The target was the SOS response-associated peptidase family protein from Brevundimonas sp.

Target sequence: MRPSWPLRFGFPPPAPKRPPVINFRSEGRRFSNGPAGGRCLVPVSGFYEFTGTKYPKTRWVLRGVDQPFVALAAIWRAGADGAPDAFSLLTAGPGPDVAPYHDRGVIPLPPAAWADWLFDRRPAGELLAPPPAGTLVAEPAPRGG

Starting minibinder: MTALEKLAEAFREAGYEVTPFRITKEEQDSIYARRVLGEDLRELLDEDELDEDALIIPDERREDGDVDGLVPRRRR

Predicted complex (target, then binder):
């Protein structure tokens, strides 16, 4: 069997001239593993959020407090007709660390939840919640510098 | 060995499939523009259909501006 092809960030656009689907709302969804798609994780050193109502917005980077990375909950889908598989990051309410910056957030999972998430051991609704206060720290991160 | 390579190896040792991904500079710029210039896109899109764009920072930035990362998942 050939090694896995690189995944694409974002599901194919749902319609012409629409962007790829890089974020997917998690509320009320089950997310089961199967041959056409499933649960996955995306370890990242941080992620960006933006504040302000008009350009230029202030960009912030959020990182795990004293952690080299956080693992974000995500889902993947198998590509069709030779296309690569793709993934999308799950979102929920922002939680206390993200709320000052945006009203939605990606979902870091603690290491104790990784296997339960990846192997369908627990329902999505028990695992997919914003992290508690003190999990993430934000710093200004101007673009280009 | 980089931190991402060590992490990938740890996930594989635990029995997970680990698949790489790349976000090109063009894709990053497009996501940034949608997030920063959202007023213009909102005029073209139904606001209820918009989802939130997350820009992520994997550990390994390439010299061409692309960004590499990995996706652990259950083996097929």
């Amino acid at each position: 069997m050939r090694p896995s092809w690189p995944l694409r960030f974002g599901f194919p656009p749902p319609a012409p001239k629409r962007p790829p689907v890089i974020n997917f709302r998690s509320e009320g969804r089950r997310f089961s593993n199967g041959p056409a798609g499933g649960r996955c994780l995306v370890p990242v050193s941080g992620f960006y959020e933006f504040t302000g109502t008009k350009y230029p917005k202030t960009r912030w980077v959020l990182r795990g407090v004293d952690q080299p990375f956080v693992a974000l909950a995500a889902i993947w889908r198998a590509g069709a007709d030779g296309a690569p598989d793709a993934f999308s990051l799950l979102t929920a309410g922002p939680g206390p660390d993200v709320a000052p910056y945006h009203d939605r957030g990606v979902i870091p999972l603690p290491p104790a939840a990784w296997a339960d998430w990846l192997f369908d051991r627990r329902p999505a609704g028990e695992l997919l919640a914003p992290p508690p206060a003190g999990t993430l720290v934000a710093e200004p991160a101007p673009r280009g510098g | 060995m980089t931190a991402l390579e060590k992490l990938a190896e740890a996930f594989r040792e635990a029995g997970y499939e680990v698949t790489p991904f790349r976000i090109t500079k063009e894709e990053q710029d497009s996501i940034y523009a949608r997030r920063v210039l959202g007023e213009d896109l909102r005029e073209l899109l139904d606001e209820d259909e918009l989802d939130e764009d997350a820009l992520i920072i994997p550990d390994e930035r390439r010299e061409d501006g692309d960004v590499d990362g990995l996706v652990p998942r259950r083996r097929r």

All structures and binding effects described here were computed, and only experiments could confirm them.

## Variant 1: L55E+V71F

Binder L55, in strand 2, paired backbones with target Y48 and lay against Y48 and F50, while binder V71, in strand 4, touched target L7, C40 and F87. The variant was predicted to bind more weakly. The binder shifted: E55 kept target Y48 but lost F50, and F71 exchanged target F87 for W5 and W76. The larger ring may have forced the move.

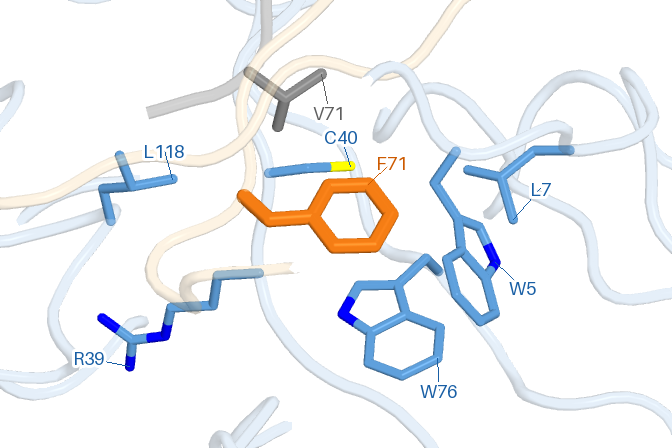
V71F near target W5, L7, C40 and W76, with the old binder overlaid on the new pose (old side chain gray, new orange, target blue). Each close-up shows one of several predicted models, with close polar atoms joined by dashes; the text goes by what most predictions agree on, which may be fewer bonds.

## Variant 2: K25G+E49K

Binder K25, in helix 2, had no lasting target contact, and loop residue E49 formed a salt bridge with target R18. This pair came out far behind in the prediction. No reliable pose emerged. Charge reversal beside target R18, a helix loosened by glycine, or both could have been responsible.

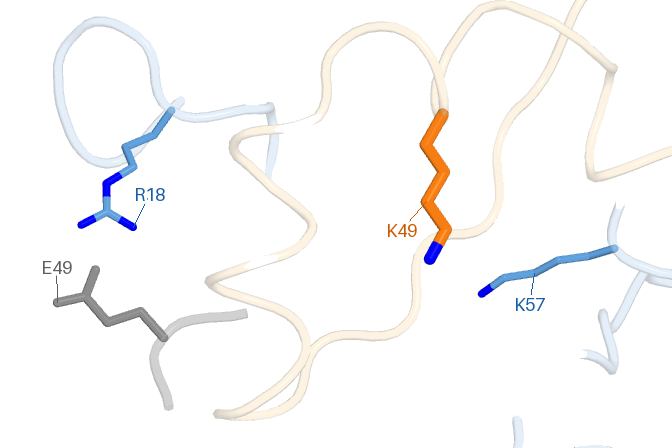
E49K near target R18 and K57, overlaid on the earlier pose.

## Variant 3: I57T+P58E

Binder I57, in strand 2, made backbone hydrogen bonds to target S45 and G46 and rested against G46, Y48 and V61. Its loop neighbor P58 grazed target S45. The mutations were expected to reduce affinity sharply. The binder could not be placed with confidence, perhaps because polar replacements undermined the strand's packing and shape.

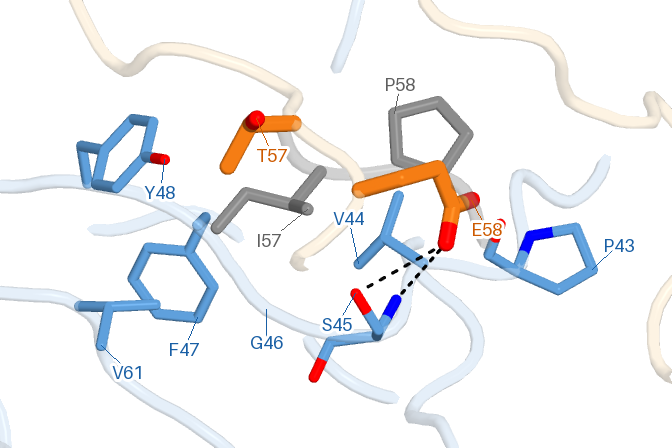
I57T+P58E beside target S45, G46, Y48 and V61.

## Variant 4: E52R

The binder's loop residue E52 touched target R104 and hydrogen-bonded through its backbone to target N23. Predicted binding was essentially unchanged, and the mutation was not kept. R52 found no steady partner, but binder L50 and D51 picked up target R25, suggesting that the loop could compensate.

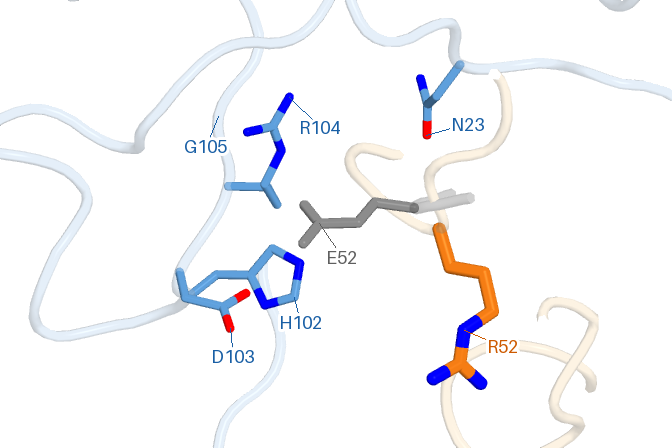
E52R near target N23, D103 and R104.

## Variant 5: R76A

The binder's terminal R76 lay against target W76 and formed a salt bridge with target D85. Alanine performed about equally in silico and was not adopted. Both contacts disappeared, probably at little cost because binder R73 engaged the same residues.

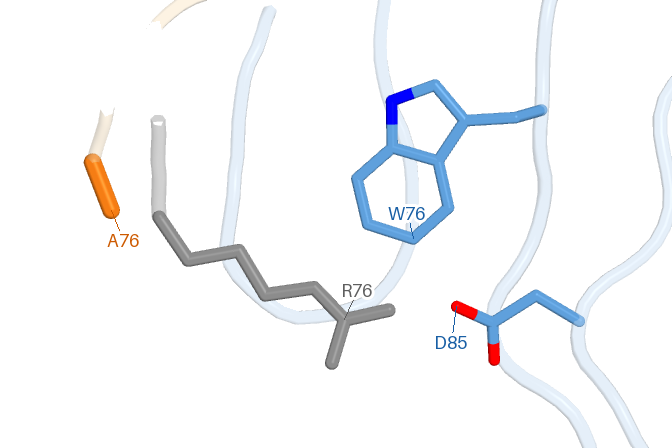
R76A beside target W76 and D85.

## Variant 6: P20D

In strand 1, binder P20 shared a backbone hydrogen bond with target L7. The modelled interaction got much weaker, with no dependable pose. Aspartate could in principle make the same bond, so lost rigidity or added charge was the likelier cause.

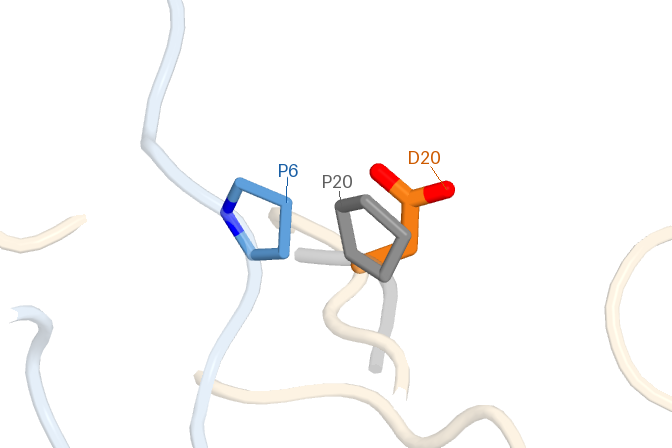
P20D near target P6, overlaid on the earlier pose.

## Variant 7: F11N+E49D

Binder F11, in helix 1, sat against target P43 and W114, while binder E49 paired with target R18. The variant underperformed heavily in silico and had no settled placement. Polar asparagine plausibly suited the hydrophobic patch poorly, although this comparison could not separate the mutations.

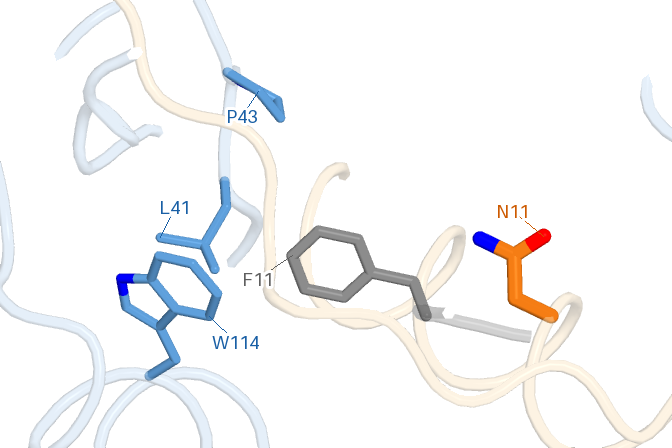
F11N near target L41, P43 and W114, overlaid on the earlier pose.

## Variant 8: R35W

Binder R35 reached from helix 2 to target F50. Tryptophan there was expected to reduce affinity. It only brushed target Y55 and K57, and binder L55 lost its backbone pairing and packing with target Y48. The rigid ring may have fitted poorly where a flexible chain had lain, disturbing strand 2.

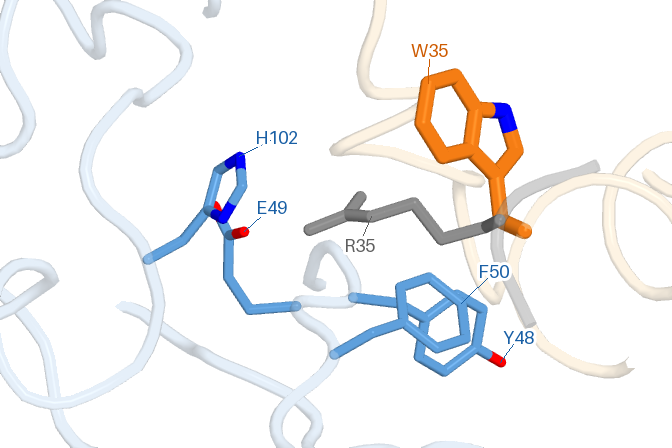
R35W near target Y48, E49 and F50.

## Variant 9: F11L

This mutation put a smaller hydrophobic residue at binder F11, the partner of target P43 and W114. The variant was predicted to bind far more weakly. L11 touched target W114 and A115 but not P43, and the binder shifted, separating its Y16 from target L118 and its V71 from target L7. Hydrophobicity alone seemed insufficient without the ring's size and shape.

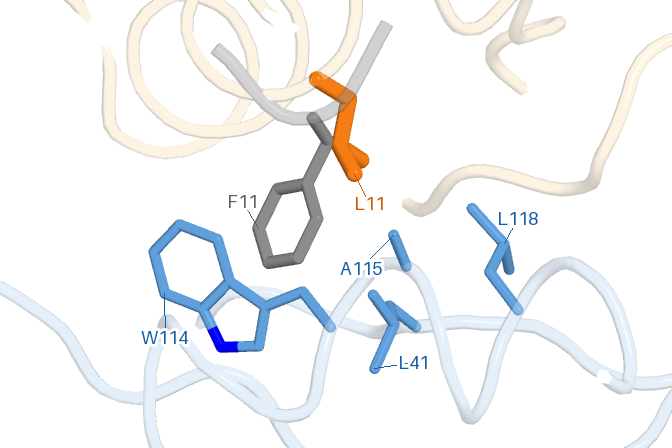
F11L near target W114 and A115, with the old binder overlaid on the new pose.

## Variant 10: R35L+E52D

Binder R35 contacted target F50, and binder E52 contacted target N23 and R104. The prediction put this variant far behind the best design so far. Without a trustworthy pose, contacts could not show whether the lost arginine or the shorter acid mattered more.

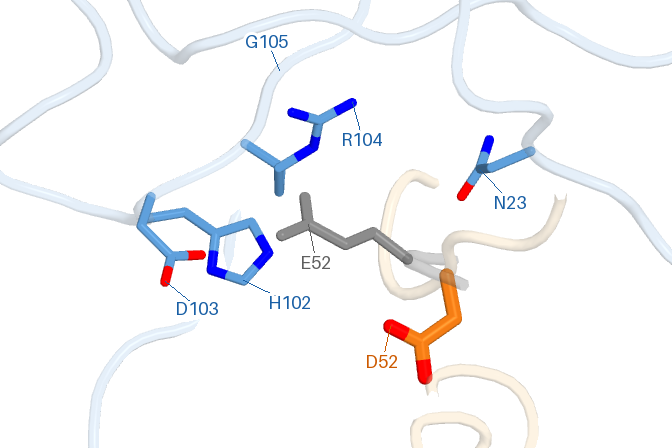
E52D near target N23, D103 and R104.

## Variant 11: V71F

Binder V71, nestled among target L7, C40 and F87, was now mutated alone. The modelled interaction became far weaker, and no clear pose formed. The site probably lacked room for phenylalanine. Why the loss had been milder alongside L55E remained unexplained.

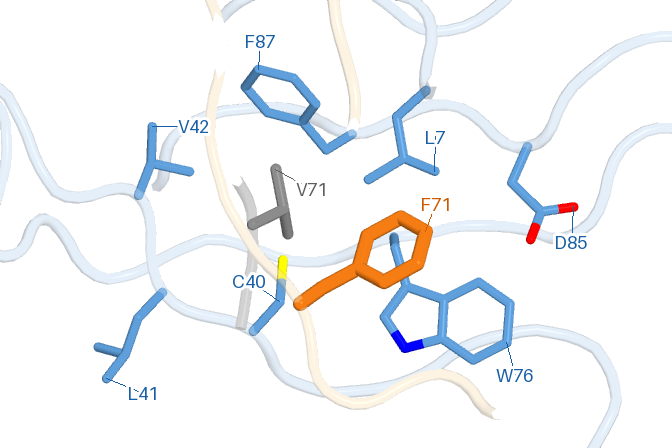
V71F among target L7, C40 and F87, overlaid on the earlier pose.

## Variant 12: E27S+E49P

Binder E27, in helix 2, and binder E49 formed salt bridges with target R8 and R18, respectively. Replacing both was expected to reduce affinity greatly. In a shifted pose, S27 touched target R8 and F9 and hydrogen-bonded to the F9 backbone, P49 had no steady partner, and binder P20 lost its bond to target L7. The new contacts apparently could not offset those lost.

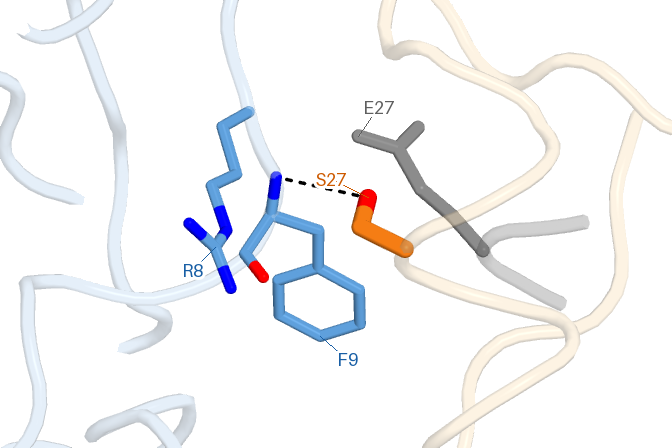
E27S beside target R8 and F9, with the old binder overlaid on the new pose.

## Variant 13: P58R

Binder P58, just after strand 2, made only glancing contact with target S45. Arginine underperformed by a wide margin in silico, leaving the pose uncertain. Both variants that replaced this proline fared poorly, hinting that it shaped the backbone where the strand ended.

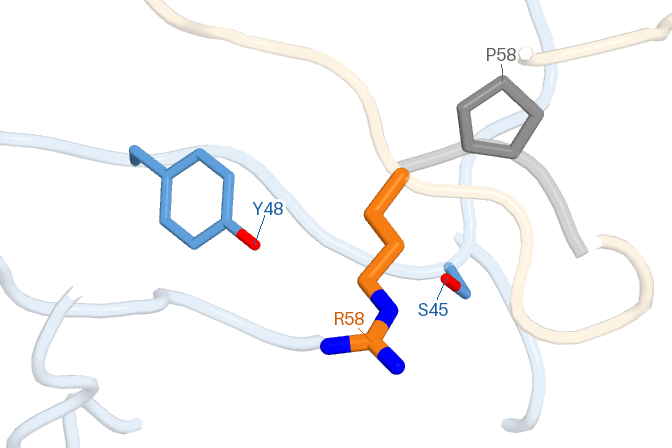
P58R near target S45 and Y48, overlaid on the earlier pose.

## Variant 14: I23V

Binder I23, in strand 1, leaned on target F9. Valine came out about level in the prediction and was not carried forward. It preserved that contact, which may have sufficed even though binder D53 and A54 lost their hydrogen bonds to target N23.

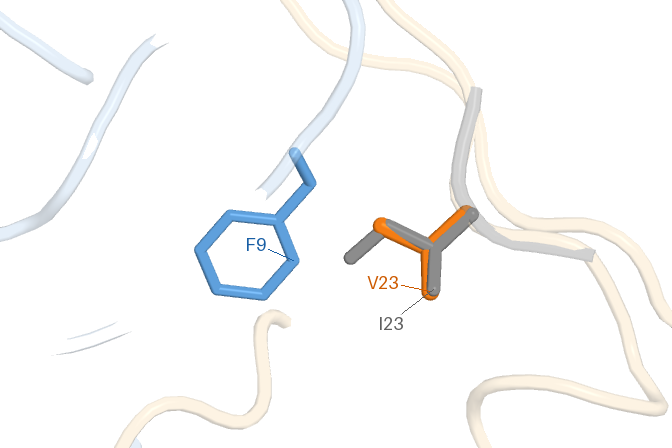
I23V beside target F9.

## Variant 15: E27R

This mutation reversed the charge of binder E27, the salt-bridge partner of target R8. The variant was predicted to bind much more weakly and could not be reliably positioned. Together with variant 12, this suggested that an acid was preferred opposite target R8.

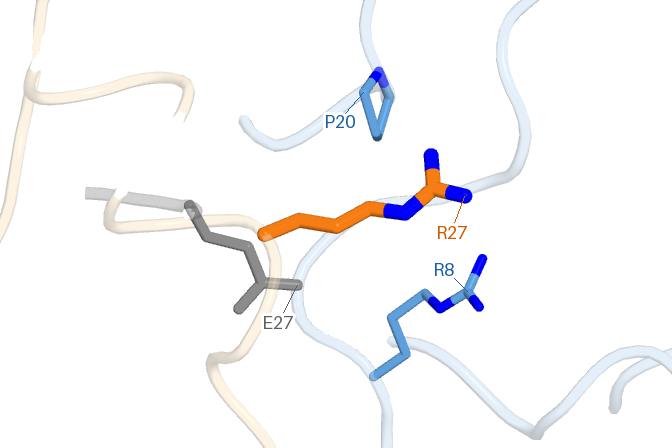
E27R near target R8 and P20.

## Variant 16: Y16L+E49D

Binder Y16, in the loop after helix 1, lay against target L118 and F119, and binder E49 paired with target R18. The variant came out ahead in the prediction and replaced the starting design as the best design so far.

L16 kept both hydrophobic partners. D49 switched to a salt bridge with target R29, a backbone hydrogen bond with R25 and packing against F24. Binder A3 and L4 gained target P68 and P43, respectively, while binder I57 lost target V61 and binder R42 approached the like-charged target R25. Leucine may have let helix 1 settle closer, and aspartate may have anchored its loop better, but neither was tested alone.

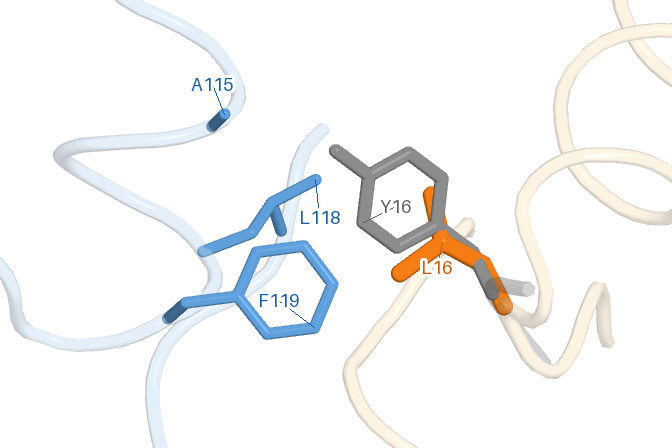
Y16L beside target A115, L118 and F119.

## Variant 17: R35L+I57S

With Y16L+E49D in place, binder R35 touched target F50 and formed a salt bridge with target E49. Binder I57 ran along target S45, G46 and Y48. The modelled interaction got far weaker, and no credible pose remained. Leucine could not form the salt bridge and serine offered little hydrophobic bulk, so either could have contributed.

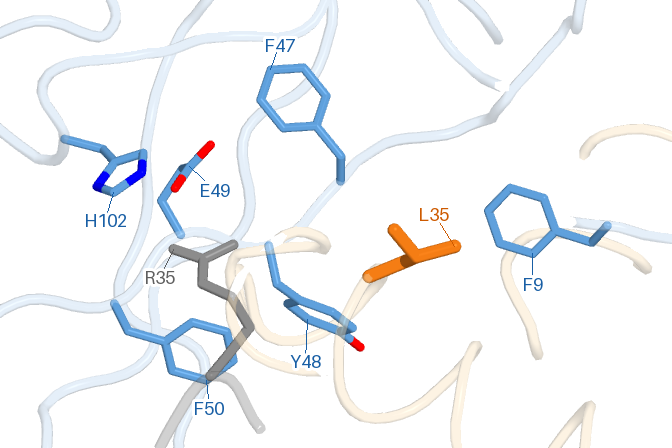
R35L near target Y48, E49 and F50, overlaid on the earlier pose.

## Variant 18: I23K+I56L

Binder I23 touched target F9, as did binder I56 in strand 2, which also met target V44 and L89. This pair strongly underperformed the best design so far in silico. Its placement was unresolved, possibly because a charge or altered branching disrupted the shared hydrophobic cluster.

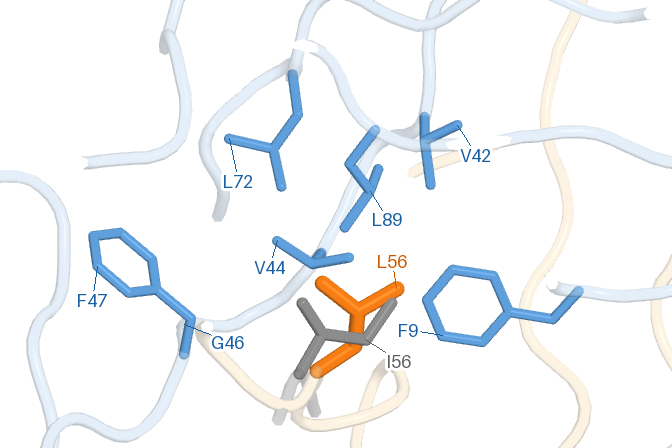
I56L among target F9, V44 and L89.

## Variant 19: L70Y

Binder L70, in strand 4, only skimmed target L41, V42 and P43. The variant was predicted to bind more tightly and was kept. Y70 settled against target P43, plausibly because aromatic rings pack well on proline. Binder R42 also lost both its like-charge approach to target R25 and a salt bridge with target D103, with unclear net effect.

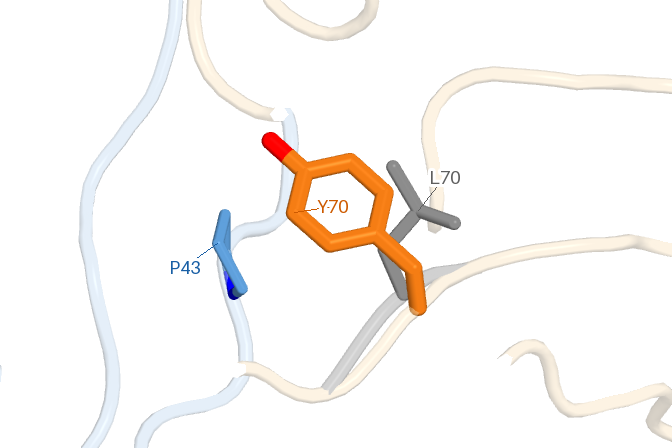
L70Y beside target P43.

## The resulting design

The best design overall carried Y16L+E49D+L70Y. It outperformed the starting design in silico, and its interface was modelled with confidence.

Final sequence: MTALEKLAEAFREAGLEVTPFRITKEEQDSIYARRVLGEDLRELLDEDDLDEDALIIPDERREDGDVDGYVPRRRR

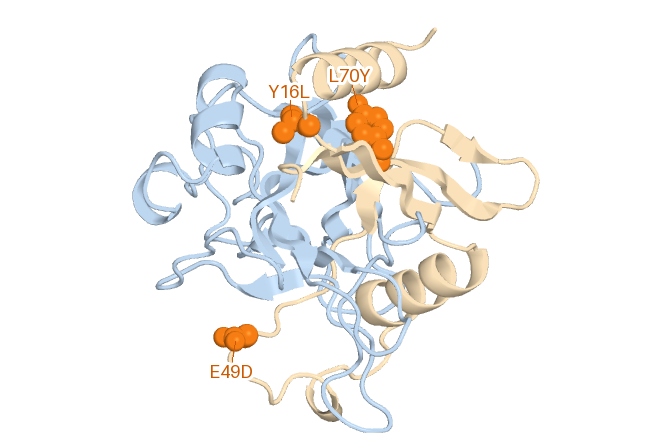
The final complex, with the target pale blue, the binder pale orange and the Y16L+E49D+L70Y side chains as orange spheres.

## What the predictions favored

The predictions favored backbone pairing supported by closely fitted hydrophobic side chains. Binder P20 paired with target L7, binder L55 and I57 with target Y48, S45 and G46, and binder P72 with target L41. Around these bonds, the preferred binder residues were isoleucine or valine at 23, valine at 71 and the original hydrophobic run at 55 to 57, although that run was changed only in double mutants. The target surface spanning L41, P43, W114, L118 and F119 was best served by phenylalanine at binder position 11, tyrosine at 70 and leucine at 16, the last tested only alongside E49D.

Among charged binder positions, arginine was favored at 35, facing target E49 and F50. Glutamate at 27 and aspartate at 49 also belonged to the best design, though neither featured among its main contacts. Positions 52 and 76 each tolerated a substantial change.

The single mutations to avoid, by these predictions, were shrinking binder F11, enlarging V71, placing tryptophan at 35, reversing the charge at 27, and exchanging P20 or P58 for a charged residue. P58 in particular showed that a residue with little target contact was not necessarily free to change.